# A minibinder against a DUF5615 family PIN-like protein

The binder covers a largely hydrophobic surface on a DUF5615 family PIN-like protein from Actinomycetes, where a helix lies beside a sheet with an open strand edge. The 94-residue minibinder lays its second helix against the target's helix and sheet, and pairs its second strand with that edge.

Target sequence: MSPRFLADENIDSDLVLGLRRRVDDIDILRVQDVGLRTVGDPAILQWAADEGRILISRDLKTIPGFVGDRLAAGLPMPGVILLRSRLDAEEWNNQIAYLPLR

Starting binder sequence: QPPGTAKVVVRITYSAADNPDPGNPERRRQVVEAAIRRTEARIERFLKRKGKASKRVLSYVRITLHFVFLLMLLILKLKNADDDTVYVYKNLKV

Predicted starting complex, target first:
């Protein structure tokens, strides 16, 4: 049971390439390579769910809301990995903290 | 019939302030690895409290966190960043 990934278009290609070089047989696709370049986040999340893929994205402002929408609707949600850059910290108000698992 | 699920939400942070030797890549690796191991332990405790800590589920958690570990090292190396934070949301099939 190995995880499968989908990298959102805001993930640098060098990051995906670096993962492929370091992890043999990693199953990672890019949104731009599977014909999803201009579709919205809800369509990207649906495609990832249909494929059983974990979405990797930098969109900290909108993805959590769409994930919540899917969960409220009872729709599949395999998972999301959200990356924060130093530049995004100030826009997030630097106050985002998740409690450990409850 | 169908396997249950457990929802996992974690925040994993690296800061150069936590690294006693910030210019040393091996020390950076050690600090990130420690954060990942702490997160794994927290997830294990959570799953045990919920009665959902099967060997298969814990193995999937370990494999996923190993990927997050490598992702964090790559981000820090490729972006020459002093800090990074990764948020993980995952439904685990139990």
């Amino acid at each position: 049971m190995s995880p499968r990934f989908l990298a959102d278009e805001n993930i640098d290609s060098d990051l995906v390439l670096g993962l492929r070089r370091r992890v043999d047989d990693i199953d990672i696709l890019r949104v731009q390579d599977v014909g999803l370049r201009t579709v919205g986040d809800p369509a990207i999340l649906q495609w990832a769910a249909d494929e059983g893929r974990i979405l990797i994205s930098r969109d900290l402002k909108t993805i959590p809301g769409f994930v919540g929408d899917r969960l409220a609707a009872g729709l599949p949600m395999p998972g999301v990995i959200l990356l924060r850059s130093r530049l995004d910290a100030e826009e997030w108000n630097n106050q985002i903290a998740y409690l450990p698992l409850r | 019939q169908p396997p249950g699920t457990a929802k996992v939400v974690v925040r994993i942070t690296y800061s150069a302030a936590d690294n006693p030797d910030p210019g040393n890549p091996e020390r950076r690796r050690q600090v990130v690895e420690a954060a990942i191991r702490r997160t794994e332990a927290r997830i294990e405790r959570f799953l045990k409290r919920k009665g959902k800590a099967s060997k298969r589920v814990l193995s999937y958690v370990r494999i996923t966190l190993h990927f997050v570990f490598l992702l964090m090292l790559l981000i820090l190396k490729l972006k020459n960043a002093d800090d990074d934070t990764v948020y993980v949301y995952k439904n685990l099939k139990v």

Every structure here is predicted, and every binding outcome is inferred from those models, not measured. The variants form a ranked series, each made from and compared with the current lead, which is initially the starting binder.

## V9Y+D83V

Predicted binding after V9Y+D83V is essentially unchanged. On the binder's first strand, V9 only grazes the target, whereas tyrosine reaches target L71 and L99. V83, on the second strand, brushes target L83 and R84, and binder D84 gains a salt bridge to that arginine. These extra contacts bring no clear benefit, and neither substitution is kept.

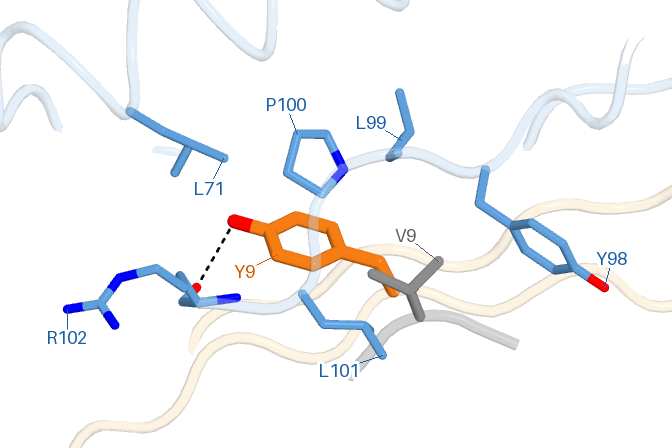
V9Y near target L71, Y98, L99 and L101, with the old side chain gray, the new one orange and target residues blue. Each close-up shows one of several predicted models, with close polar atoms joined by dashes; the discussion ignores those that don't recur across predictions.

## Y87W

Following Y87W, the binder is expected to bind about as tightly as the current lead. This second-strand residue keeps its backbone hydrogen bond to target L82, while its ring trades target I96 for A89, W92 and N93. One aromatic contact seems to be worth another, and the tyrosine stays.

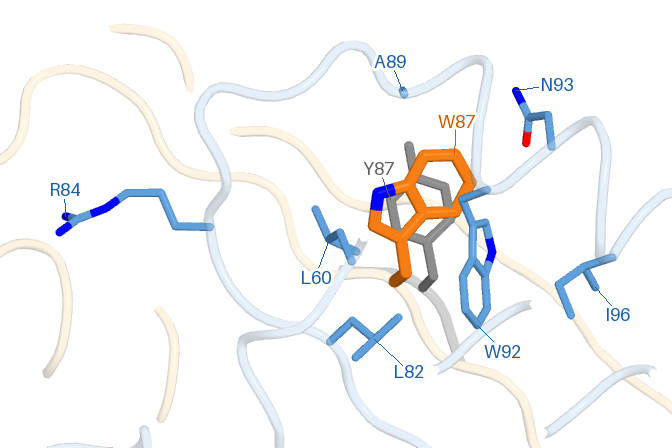
Y87W among target L82, A89, W92, N93 and I96.

## I43R+L78A

In the I43R+L78A variant, predicted binding is far weaker, and the binder cannot be placed reliably. In the current lead, L78 on the second helix rests against target L15, while I43 on the first has no consistent target contact. Alanine may remove useful packing, or arginine may disturb the binder's own fold, but the pair does not separate these possibilities.

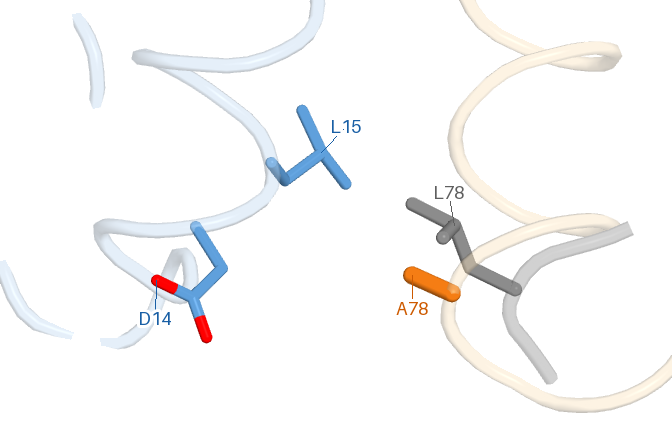
L78A beside target D14 and L15.

## Y89Q

If you make Y89Q, predicted binding goes down, and the binder's placement becomes uncertain. Y89, on the second strand, lays its ring against target V67, L71 and M77, and its backbone hydrogen bonds to target V80. A polar glutamine probably replaces that packing poorly, at least in this background, so the tyrosine remains.

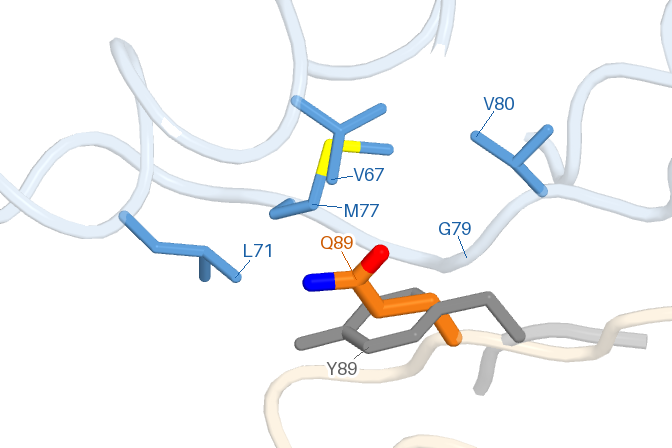
Y89Q near target V67, L71, M77 and V80.

## R42F

With R42F, the binder is modelled as binding about as strongly as the current lead. R42, on the first helix, only skims target L101, and phenylalanine finds no lasting contact. The position appears too peripheral to use a hydrophobic ring, and the substitution is dropped.

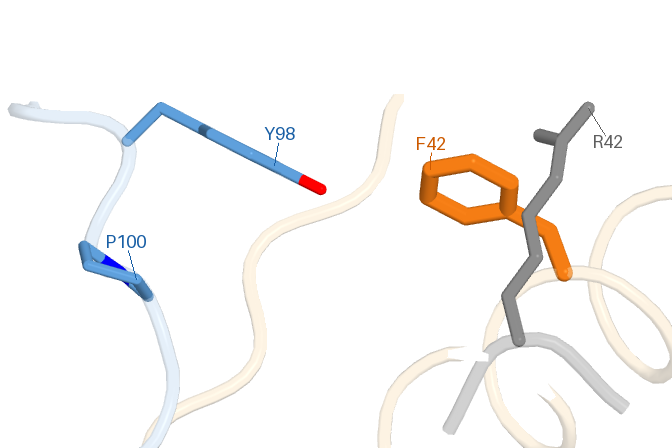
R42F with target Y98 and P100.

## F67V

Predicted binding after F67V is greatly improved. From the middle of the binder's second helix, F67 reaches target F5, L19, I26, I56 and I81, of which valine keeps only F5 and L19. The binder shifts, bringing its L70 against target L19 and R22 as its L74 leaves them. I infer that the ring, despite its wider reach, is too bulky to let the helix seat well. This variant becomes the current lead.

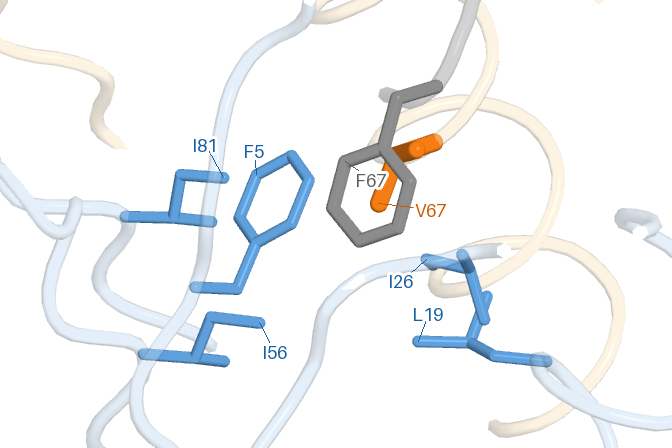
F67V among target F5, L19, I26, I56 and I81.

## R11F+Y87V

Following R11F+Y87V, the binder is expected to bind less tightly. On the first strand, R11 hardly meets the target, while phenylalanine lies against target W92, I96, Y98 and L99. Binder V87 keeps the backbone bond to target L82 and the contact with W92, but exchanges L60 for I96. Losing the tyrosine ring, or the accompanying shift of the binder, may outweigh the new packing. Neither substitution is carried forward.

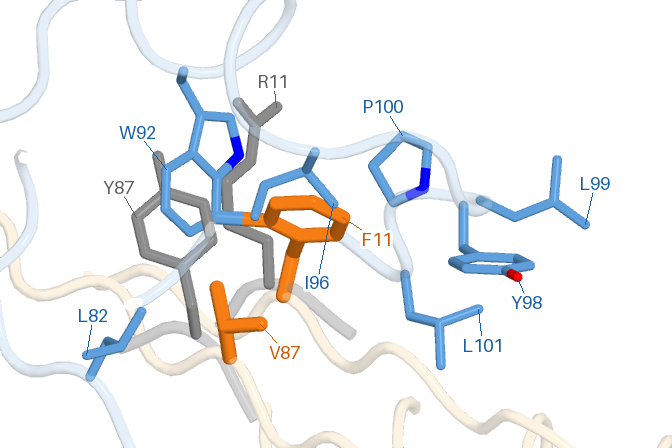
Y87V and R11F near target L82, W92, I96, Y98 and L99.

## I63W+L74E

In the I63W+L74E variant, the modelled interaction is weaker than in the current lead. Both positions lie on the second helix. I63 touches target P3, and tryptophan spreads to S2, F5, V23 and I26 as well. Binder L74 rests on target G18, whereas glutamate meets target L15 and forms a salt bridge with R22. The binder moves, perhaps because the indole crowds the interface or because a carboxylate sits poorly at a hydrophobic contact.

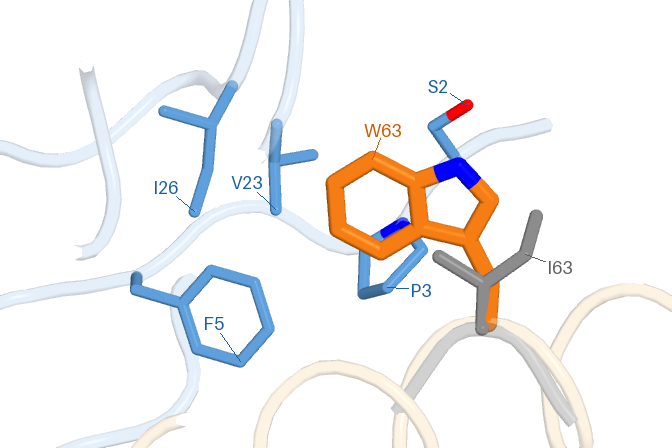
I63W among target S2, P3, F5, V23 and I26.

## N19D+Y89Q

If you make N19D+Y89Q, predicted binding stays about level, and the current lead stands. Binder position 19, in a loop, has no persistent target contact either way. The binder shifts, and Q89 loses the tyrosine's packing against target L71 and M77 along with its backbone bond to V80. The contacts do not explain why Y89Q is tolerated here when it was costly earlier; both F67V and N19D are now present.

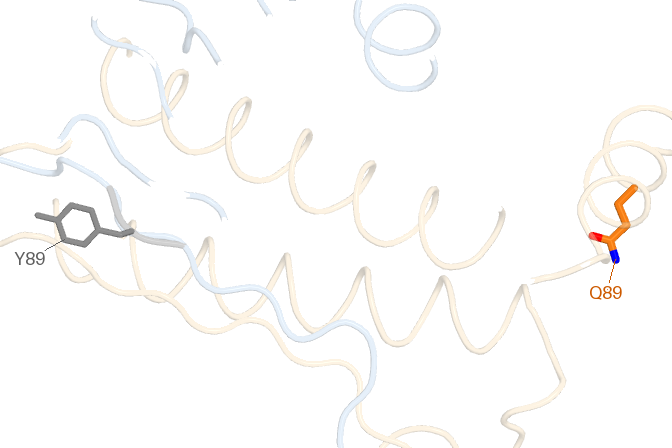
Y89Q, with the old binder laid onto the new pose and no target residue close enough to draw.

## I63K+D84V

With I63K+D84V, the binder is predicted to bind far more strongly. Lysine keeps the isoleucine's contact with target P3 and adds packing and a hydrogen bond to S2. A slender chain with a polar tip plausibly suits this exposed end of the target. On the second strand, position 84 only brushes target R84 and S85, before and after. The binder also shifts, setting its L74 against target L19 and giving its K79 a salt bridge to target D14. Neither substitution can take sole credit, and both enter the current lead.

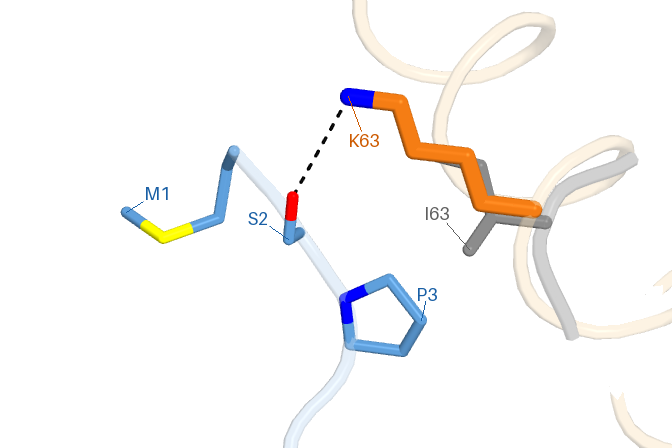
I63K beside target M1, S2 and P3.

## Y87W+K90R

Computed binding after Y87W+K90R is about the same. Tryptophan retains target L60 and L82, trading A89 and W92 for R84 and I96. Further along the binder strand, arginine lies against target I54 as lysine does, and adds a hydrogen bond to the backbone of target P78. Position 87 again appears to accept either aromatic ring, and the pair is not adopted.

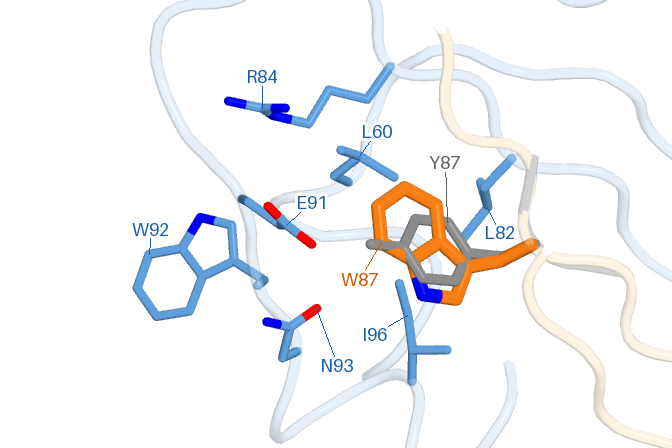
Y87W among target L60, L82, R84, W92 and I96.

## V67L+L71V

Following V67L+L71V, the binder is expected to hold the target less tightly. Leucine at 67 meets the same target F5 and L19 as valine. One helical turn on, shortening binder L71 keeps target L19 and L83 but loses I56, and binder V68 also leaves target I81. Moving bulk from 71 to 67 probably spoils the fit, though either change could be responsible. The current lead is retained.

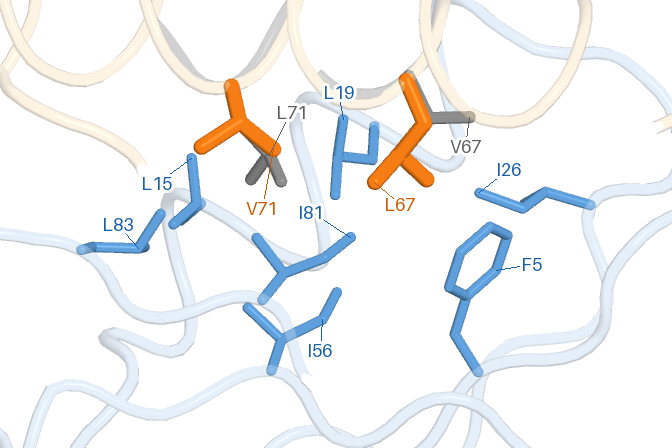
V67L and L71V near target F5, L19, I56, I81 and L83.

## K79E

In the K79E variant, the predicted interaction is about as strong as in the current lead. At the end of the second helix, K79 forms salt bridges with target D12 and D14. Glutamate instead pairs with target R58 and hydrogen bonds to S85. This rim offers partners for either charge, which may explain the tolerance. Lysine stays.

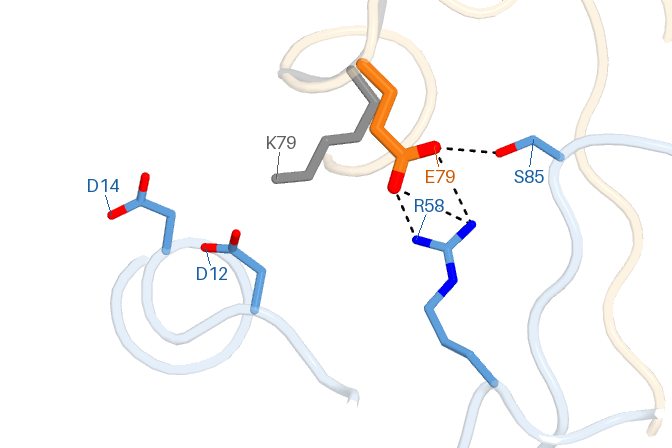
K79E among target D12, D14, R58 and S85.

## Y60L

If you make Y60L, modelled binding hardly moves. Y60, early in the second helix, covers target M1, S2 and P3. Leucine keeps only P3, and binder K63 loses its hydrogen bond to target S2. That bond therefore looks dispensable here, which cautions against attributing the I63K+D84V gain to it. The substitution is not kept.

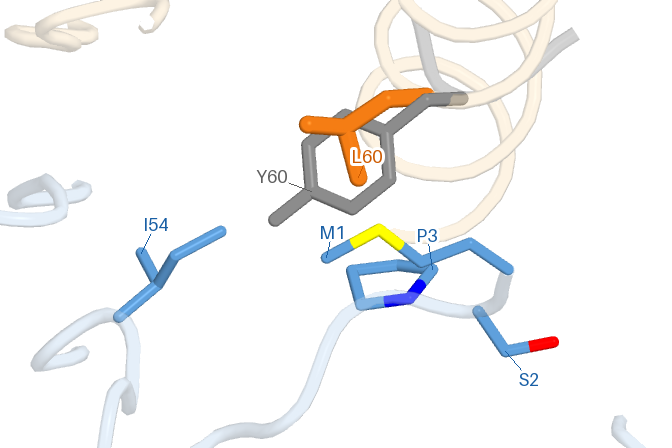
Y60L near target M1, S2, P3 and I54.

## K90L

With K90L, the binder is predicted to bind more strongly. Both side chains lie against target I54, but leucine does so without bringing a charge to a hydrophobic spot. Next door, binder N91 gains packing and a backbone hydrogen bond with target P78, extending the strand pairing. That bond also appears in Y87W+K90R without benefit, so the nonpolar match seems the likelier explanation. K90L joins the current lead.

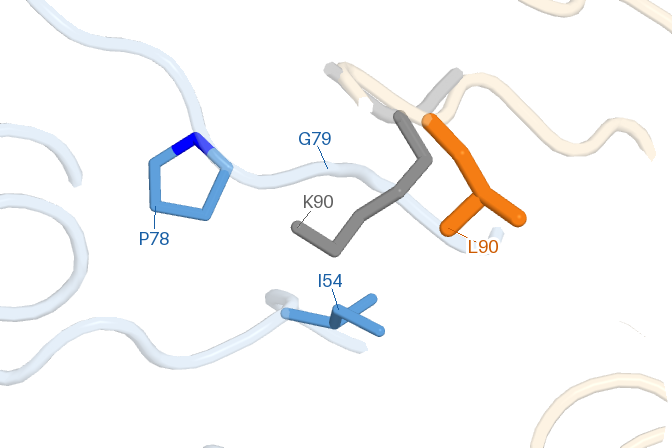
K90L beside target I54, P78 and G79.

## V67W+V86R

Predicted binding after V67W+V86R is sharply reduced. Tryptophan regains target I26, I56 and I81, while binder L70 loses target L19 and R22, much as with the original phenylalanine. On the second strand, V86 rests against target L83, and arginine brings a charged side chain to target I81 and L83. Excess bulk at 67 fits the earlier variants, but a partly buried charge could also be costly. Both substitutions are discarded.

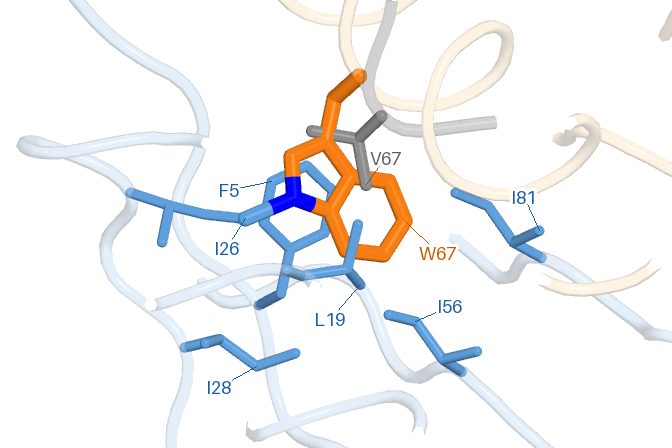
V67W among target F5, L19, I26, I56 and I81.

## Q1R+R11A

Following Q1R+R11A, the binder is expected to bind about as tightly as the current lead. Its terminal Q1 grazes target R102, and arginine makes no regular contact there. In this background, neither R11 nor alanine engages the target from the first strand. Both positions seem to contribute little, and the pair is left out.

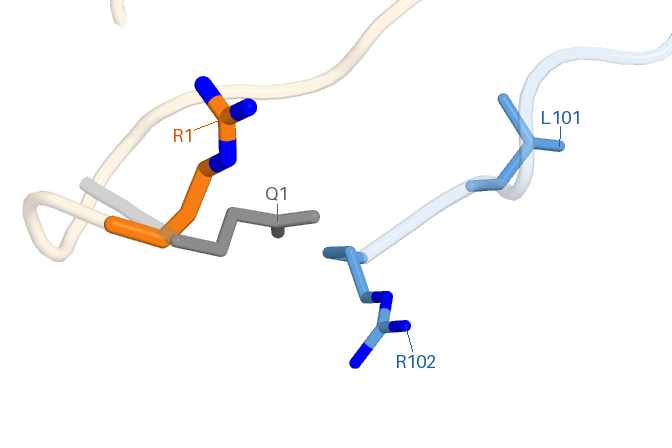
Q1R near target L101 and R102.

## F67V+I63K+D84V+K90L

The best design overall carries F67V+I63K+D84V+K90L. Its predicted binding is far better than that of the starting binder, and its interface is modelled with confidence.

Final binder sequence: QPPGTAKVVVRITYSAADNPDPGNPERRRQVVEAAIRRTEARIERFLKRKGKASKRVLSYVRKTLHVVFLLMLLILKLKNADDVTVYVYLNLKV

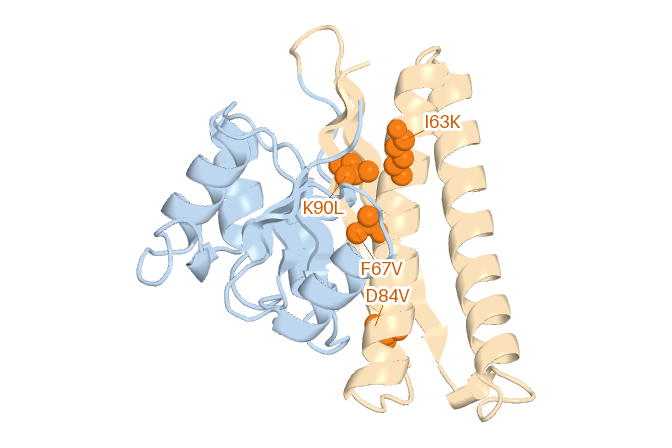
The whole final complex, with the target pale blue, the binder pale orange and the side chains that differ from the start as orange spheres.

The predictions favor a closely seated hydrophobic helix beside a paired strand. On the binder helix, that means a small side chain at 67 against target F5 and L19, surrounded by aliphatic residues at 70, 71, 74, 75 and 78. Variants that enlarge 67, trim 71 or 78, or combine tryptophan at 63 with glutamate at 74 fare worse, although each carries paired substitutions. Polar residues suit the helix ends: lysine at 63 is favored in company with valine at 84, and 79 accepts either charge.

On the binder strand, the favored models keep backbone hydrogen bonds from positions 85, 87, 89 and 91 to target R84, L82, V80 and P78. Either tyrosine or tryptophan serves at 87, tyrosine is the safer choice at 89, and leucine is preferred at 90 against target I54. Arginine at 86 is suspect. Extra contacts at the periphery bring little predicted gain, and bulk at the center is best avoided even when it touches more of the target.